# Substitutions in a minibinder against a nuclease

The target is a nuclease: MASKESGVVDAIRRRIAKVWPESVTWKMHGSVYMEAGIPDLLVCIEGRLIFLEVKHQKPGESRAHALARTSVEQVRQIRRIRAAGGAACTVLDVDEAEWAVREALTGSTLASMYPIVGAGGDLSGEG

The starting minibinder is: MSEARRRRLLRELDRALERFLRRAEAAARRAGESTGPDNPLIHMLRQEYAAYAAREYEVLFGNQ

This is the structural model for those sequences.
Amino acid sequence: MASKESGVVDAIRRRIAKVWPESVTWKMHGSVYMEAGIPDLLVCIEGRLIFLEVKHQKPGESRAHALARTSVEQVRQIRRIRAAGGAACTVLDVDEAEWAVREALTGSTLASMYPIVGAGGDLSGEG
Amino acid sequence: MSEARRRRLLRELDRALERFLRRAEAAARRAGESTGPDNPLIHMLRQEYAAYAAREYEVLFGNQ
């Protein structure tokens, strides 16, 4: 479970490095950061900070159910990041992460296209 | 150069983090939240930048 998400994070980092060679990415490693709700991956491209929480979609699991595993703490930090003008969302795979980064580079905080879902989130987002 | 590219990326990151941290502190104050060490978003970013900068410094000077 954790190893499957770690594999997805590594694949996202490889894709980002391939598509944006001038990028820098950091993978969060400490359980203290994860318990506080800090997103798994920080990306910096052209001065834009993008925070990606990664969840592994289980076989047969709907996208909505996988995204709902975004914890209350993770929802809180994503909201704080967006309030500070950063981009943040939960992603389930490499393609979604690439799309999120492309959208974030337009200046979006990802609130419209990636509404917060999860234990503390509202699935009825406007975008 | 690789070292020149690394210095450029570090400066770009430093400016981006400084800008974001200022905004995060302002947003926390508006929300009535702490901006000190007990704010995990602000604390984490300072820690991650310090770790990144230390690694970059080691690459730049550790090969002398």
């Amino acid at each position: 479970m954790a190893s499957k998400e770690s594999g997805v994070v590594d694949a996202i980092r490889r894709r980002i490095a391939k598509v944006w060679p001038e990028s820098v990415t950091w993978k969060m490693h400490g359980s203290v950061y994860m318990e506080a709700g800090i997103p798994d991956l920080l990306v910096c491209i052209e001065g834009r900070l993008i925070f990606l929480e990664v969840k592994h979609q289980k076989p047969g699991e709907s996208r909505a159910h996988a995204l709902a595993r975004t914890s209350v703490e993770q929802v809180r930090q994503i909201r704080r990041i967006r309030a500070a003008g950063g981009a943040a969302c939960t992603v389930l795979d490499v393609d979604e992460a690439e799309w999120a980064v492309r959208e974030a580079l337009t200046g979006s905080t990802l609130a419209s296209m990636y509404p917060i879902v999860g234990a503390g989130g509202d699935l009825s987002g406007e975008g | 150069m690789s070292e020149a590219r690394r210095r450029r990326l570090l400066r770009e990151l430093d400016r981006a983090l400084e800008r974001f941290l200022r905004r995060a502190e302002a947003a926390a104050r508006r929300a009535g939240e702490s901006t000190g060490p007990d704010n995990p978003l602000i604390h984490m970013l300072r820690q991650e930048y310090a770790a990144y900068a230390a690694r970059e410094y080691e690459v730049l000077f550790g090969n002398q």

All structures and changes in binding here come from computation, not measurement.

## L60E

Q: Binder loop residue L60 has no steady contact with the target. What does L60E do?

A: The predicted effect is positive, and this design becomes the baseline. The binder shifts, and E60 forms a salt bridge with target R13 and a backbone hydrogen bond with T25. Pairing opposite charges probably helps anchor the loop.

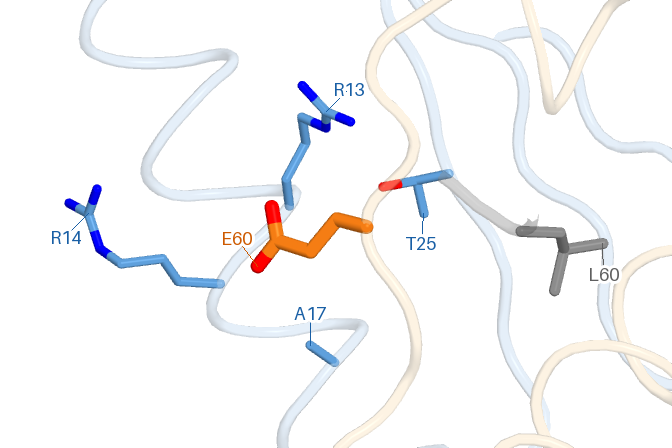
L60E near target R13, R14, A17 and T25, with the old binder overlaid on the new pose (old side chain gray, new orange, target residues blue). Throughout, dashed lines are the polar contacts of just the one model drawn; the text counts only contacts that most of the models share.

## E12R

Q: E12, in binder helix 1, only grazes target E46. How does E12R fare?

A: It is predicted to be strongly damaging. R12 forms a salt bridge with target E22, but the binder moves and loses hydrogen bonds to target A83 and Y33. The new pairing may pull it out of position.

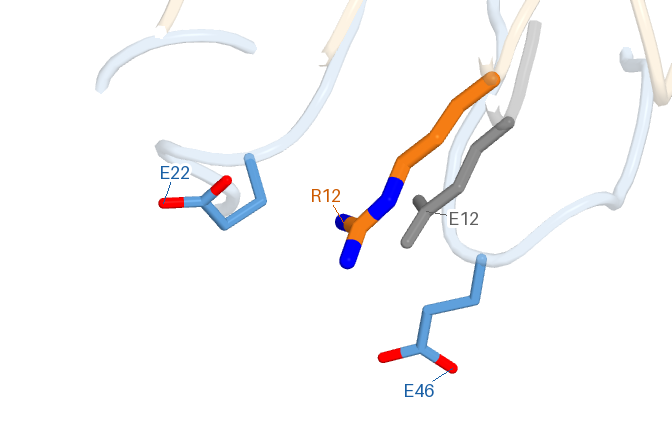
E12R with target E22 and E46.

## E48K/Y49L

Q: In binder helix 2, E48 hydrogen-bonds to target Y33, while Y49 hydrogen-bonds to target W26 and touches M28 and L42. What follows from E48K/Y49L?

A: This step is predicted to be advantageous, and both substitutions join the baseline. K48 lies against target W26, M28 and Y33, while binder L49 makes no steady contact and Q47 gains a hydrogen bond to target Y33. Lysine's long chain may suit this aromatic patch, though neither substitution can be credited alone.

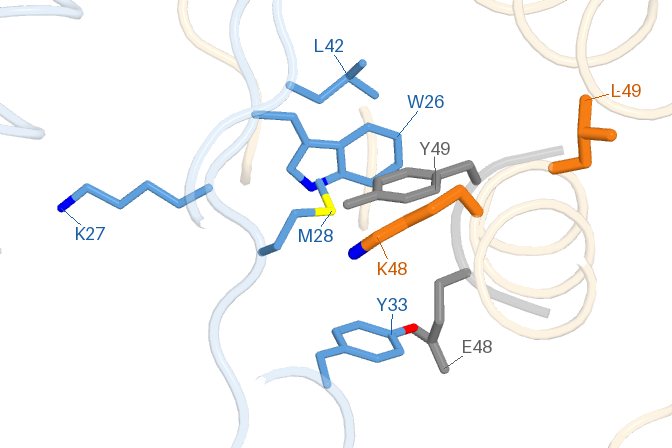
E48K/Y49L with target W26, M28, Y33 and L42.

## A51D

Q: A51, in binder helix 2, makes no lasting target contact. Does A51D matter?

A: The predicted effect is strongly negative. D51 also lacks a steady partner, and binder Q47 loses its hydrogen bond to target Y33. The contacts do not readily explain so large an effect.

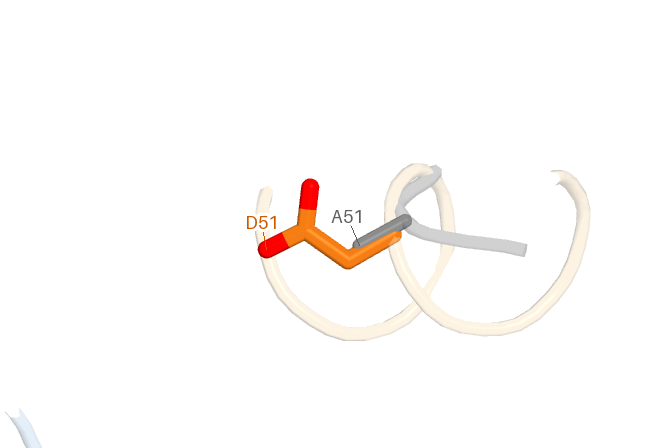
A51D on the binder.

## A16I

Q: A16, in binder helix 1, rests against target G47 and L49. What happens with A16I?

A: It is predicted to be very damaging. I16 keeps those neighbors and adds target C44, but binder contacts with target P21, A84 and R13 are lost elsewhere. The branched side chain may be too bulky for this close approach.

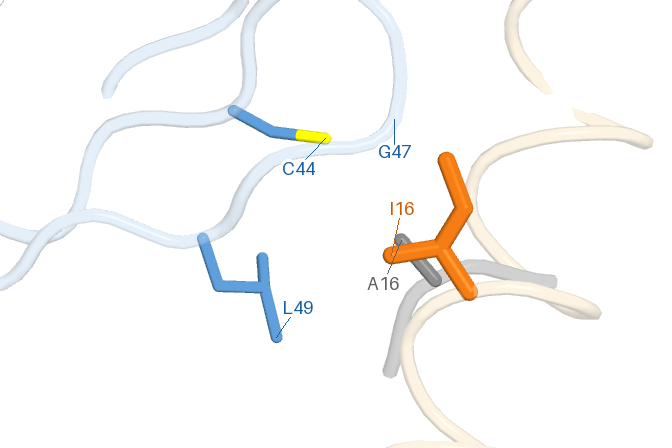
A16I with target C44, G47 and L49.

## R23P

Q: R23, in binder helix 1, leans on target A84. What comes of R23P?

A: The predicted effect is sharply negative, and the binder cannot be placed reliably. Proline may disrupt the helix, although losing arginine could matter in itself.

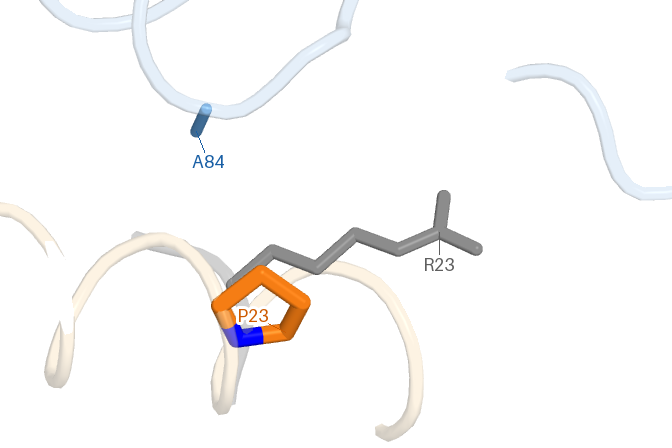
R23P overlaid on the earlier pose, beside target A84.

## L17N

Q: L17, in binder helix 1, lightly brushes target W26, L42 and L49. How does L17N compare?

A: This substitution is predicted to be severely damaging, leaving no dependable bound structure. Polar asparagine probably suits these hydrophobic surroundings less well than leucine.

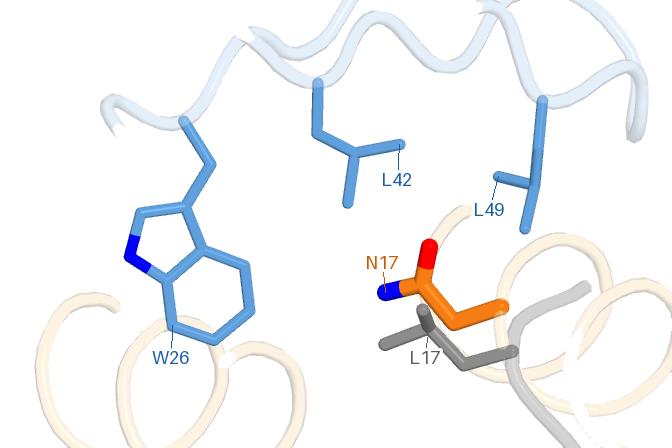
L17N overlaid on the earlier pose, near target W26, L42 and L49.

## R5W/G62F

Q: R5, in binder helix 1, pairs with target E22 and hydrogen-bonds to the P21 backbone. Binder loop residue G62 shares a backbone hydrogen bond with target S23. What does R5W/G62F do?

A: The predicted effect is negative. W5 rests on target P21 and E22, and F62 on target R13, but the old polar contacts disappear, as do loop backbone bonds to target R13, T25 and A17. Aromatic packing seems a poor trade, though either substitution could be responsible.

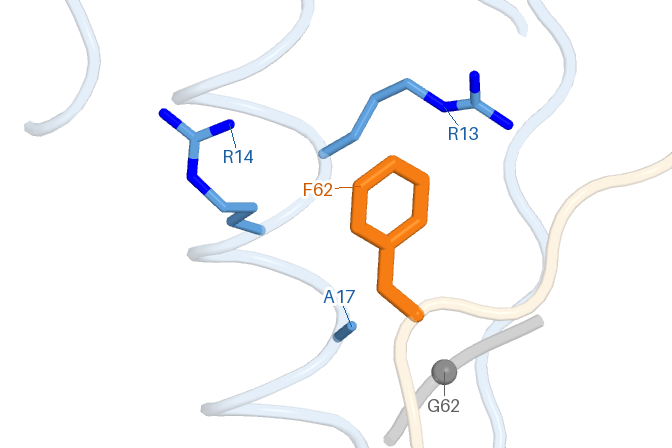
G62F near target R13, R14 and A17, with the old binder overlaid on the new pose.

## L17Y

Q: Binder L17 sits just within reach of target W26, L42 and L49. What about L17Y?

A: It is predicted to be highly damaging. Y17 contacts those residues and hydrogen-bonds to W26, while binder Q47 loses its bond to target Y33. The contacts leave the large penalty unexplained, but the site may dislike polar groups, as L17N also suggests.

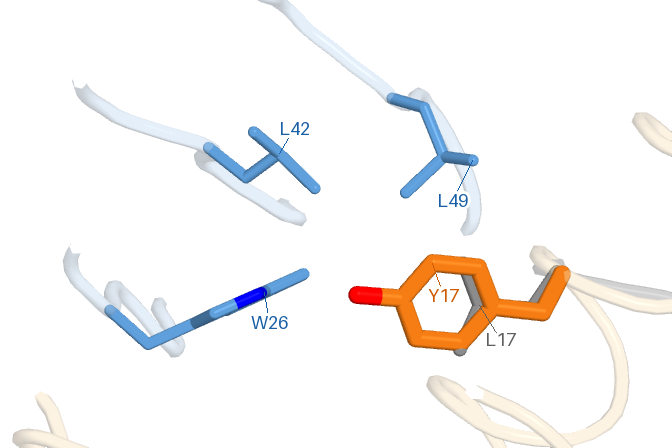
L17Y with target W26, L42 and L49.

## Q47V/G62Y

Q: Q47, in binder helix 2, hydrogen-bonds to target Y33, and the binder loop's G62 backbone bonds to target S23. How does Q47V/G62Y fare?

A: The predicted effect is strongly negative, with no trustworthy placement of the binder. Valine cannot make glutamine's side-chain bond, and tyrosine may distort the loop, but this step cannot separate those possibilities.

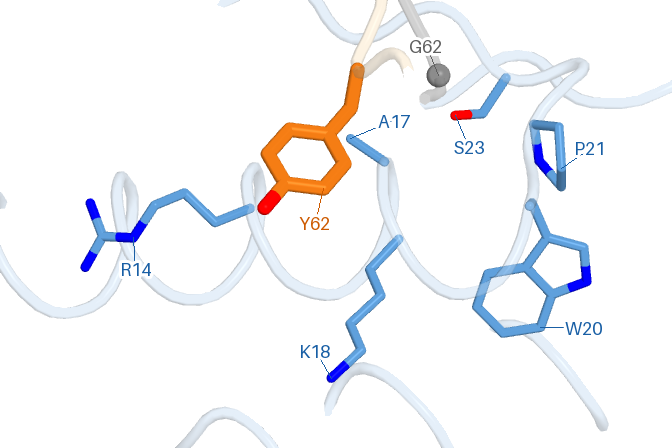
G62Y overlaid on the earlier pose, near target A17, W20, P21 and S23.

## R23L

Q: Binder R23 lies against target A84. What is the effect of R23L?

A: It is predicted to be very damaging, and the binding arrangement becomes uncertain. Leucine suits helices yet fails as proline does, suggesting that arginine's reach or charge matters here.

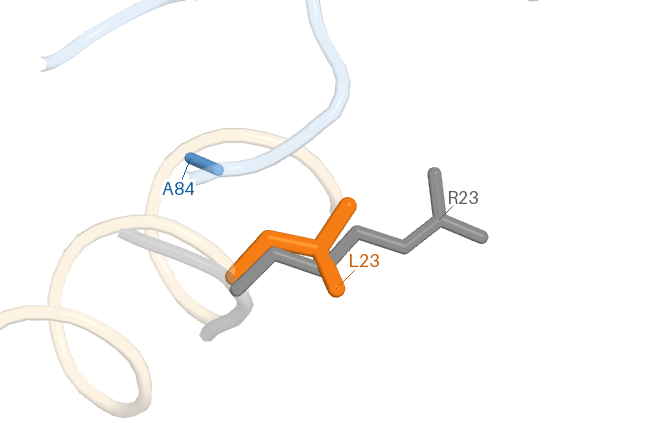
R23L overlaid on the earlier pose, beside target A84.

## K48M/E60H

Q: K48, in binder helix 2, touches target W26, M28 and Y33, while the binder loop's E60 engages target R13 and T25. What does K48M/E60H change?

A: The predicted effect is negative. M48 contacts target W26 and L42, giving up M28 and Y33. H60 still touches target R13 and bonds to the T25 backbone, but forms no salt bridge. Either loss could explain the decline.

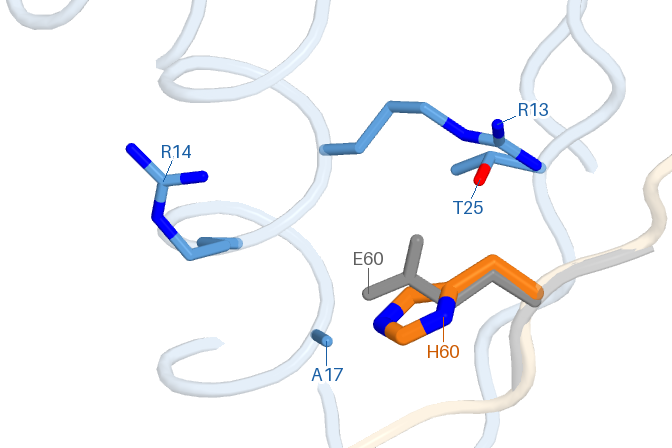
E60H with target R13, R14, A17 and T25.

## A27L

Q: A27, in binder helix 1, meets target A83 and A84. What happens with A27L?

A: This step is predicted to be severely damaging, and no convincing complex emerges. There is probably too little room for leucine where the binder and target helices meet.

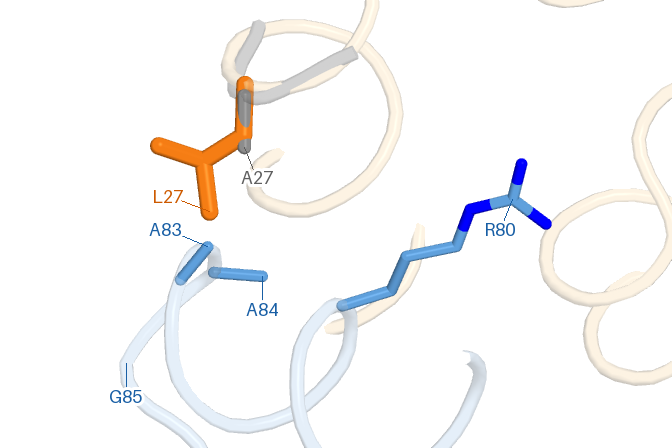
A27L overlaid on the earlier pose, near target R80, A83, A84 and G85.

## L41E/Q64R

Q: L41, in binder helix 2, rests on target R80 and I81, while the binder's terminal Q64 skims target P21. How does L41E/Q64R turn out?

A: The predicted effect is heavily negative, leaving the binder's position unresolved. Placing a charge against target I81 is a plausible cause, though Q64R may contribute.

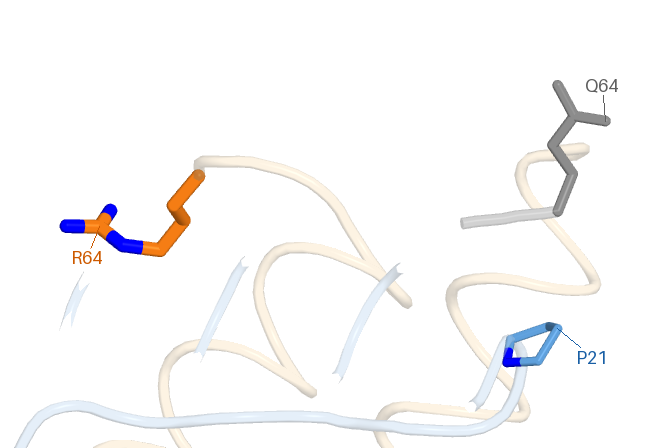
Q64R overlaid on the earlier pose, beside target P21.

## L9R

Q: L9, in binder helix 1, touches target E22. What does L9R bring?

A: It is predicted to be damaging. R9 hydrogen-bonds to the target P21 backbone and contacts E22 and V24. Binder R5 loses its own bond to P21, and both R5 and R8 lose their salt bridges to E22, suggesting that the arginines compete.

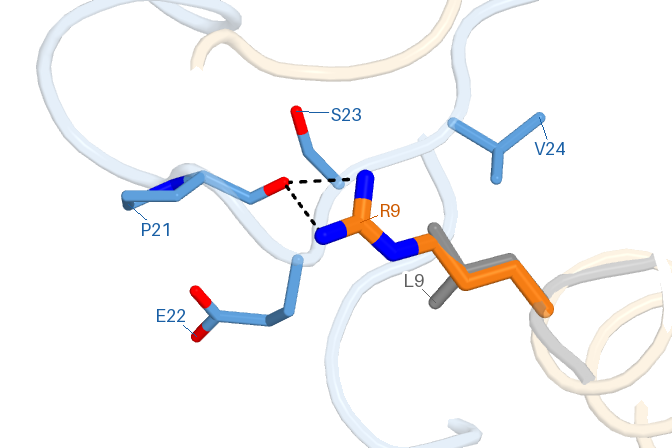
L9R with target P21, E22, S23 and V24.

## Y52L

Q: In the baseline, Y52 of binder helix 2 has no consistent target contact. What does Y52L do?

A: It is predicted to be advantageous and enters the baseline. Binder L52 and A51 both now lie against target W26. The smaller side chain may let the helix settle onto the tryptophan ring.

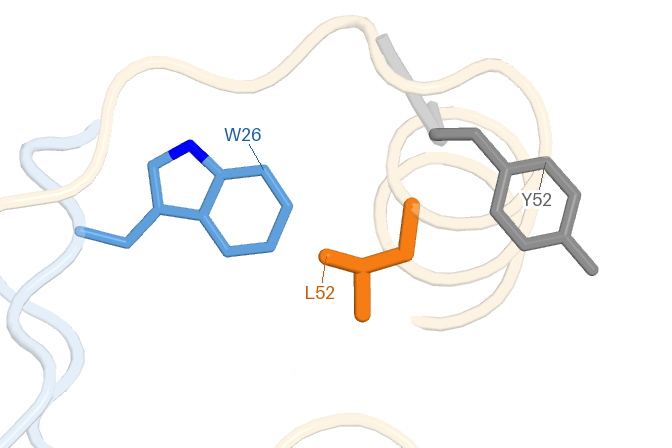
Y52L with target W26.

## F20L

Q: F20, in binder helix 1, sits among target L49, F51, I81, A84 and G86. How does F20L compare?

A: The predicted effect is strongly negative, with no reliable binding geometry. Leucine is also hydrophobic, but probably cannot fill this pocket as the aromatic ring does.

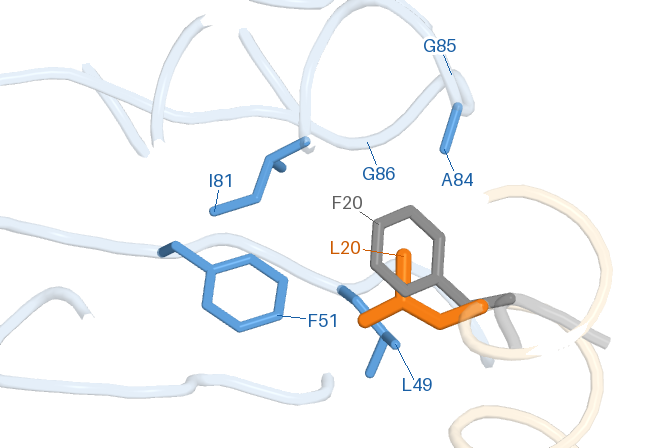
F20L overlaid on the earlier pose, among target L49, F51, I81, A84 and G86.

## P40A/N63D

Q: P40, in binder helix 2, touches target A36 and Q77. Binder loop residue N63 shares a backbone hydrogen bond with target A17. What comes of P40A/N63D?

A: The pair is predicted to be tolerated, with about the same result, so the baseline stays. A40 makes only glancing contacts, while D63 keeps the backbone bond and also touches target K18. The substitutions may each be neutral or may offset one another.

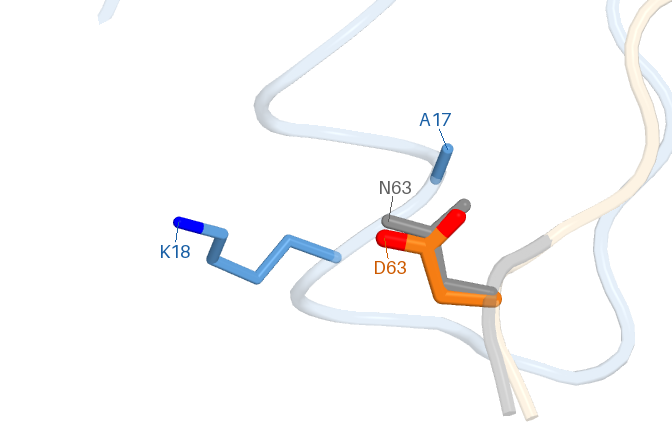
N63D with target A17 and K18.

## A27S/E33F

Q: A27, in binder helix 1, contacts target A83 and A84, and binder loop residue E33 forms a salt bridge with target R80. What follows from A27S/E33F?

A: It is predicted to be highly damaging, and the complex cannot be modelled with confidence. Phenylalanine cannot form the salt bridge, and serine adds polarity to a close nonpolar contact, so either may be at fault.

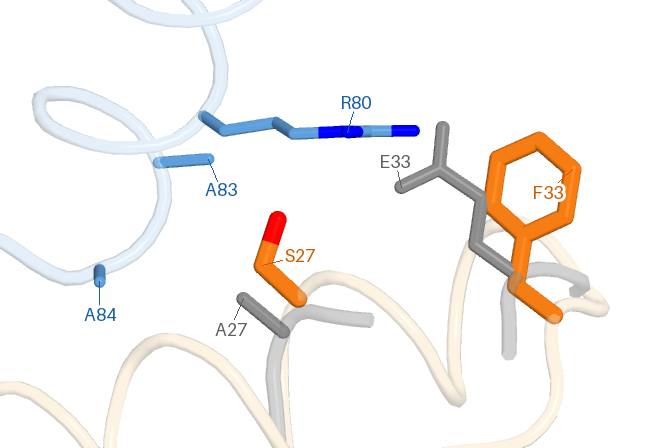
A27S/E33F overlaid on the earlier pose, near target R80, A83 and A84.

## E48K/Y49L/Y52L/L60E

The best design carries E48K/Y49L/Y52L/L60E. It is predicted to bind far better than the start, and its interface is modelled with confidence.

Its sequence is: MSEARRRRLLRELDRALERFLRRAEAAARRAGESTGPDNPLIHMLRQKLAALAAREYEVEFGNQ

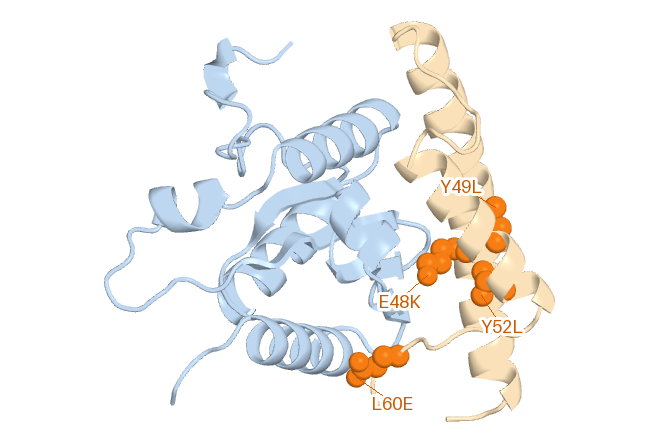
The whole complex, with the target pale blue, the binder pale orange and the E48K/Y49L/Y52L/L60E side chains as orange spheres.

The predictions favor a closely fitted hydrophobic center. Binder F20 fills the pocket around target L49, F51 and I81, with binder L41 and M44 alongside. Target W26 is covered by binder L13, A51, L52, Y57, V59 and the long chain of K48, which arrives together with L49. Among the residues tried, the binder does best with small alanines at 16 and 27, leucine at 17 and 52, and arginine at 23.

Around that center, the predictions favor complementary charges: binder R5 and R8 with target E22, binder E33 with target R80, and binder E60 with target R13. They also favor keeping binder Q47 bonded to target Y33, and the terminal loop, including G62, bonded to the target backbone. They argue against bulk at binder positions 16 and 27, polar groups at 17, a smaller side chain at 20, aspartate at 51, and extra arginines at 9 or 12.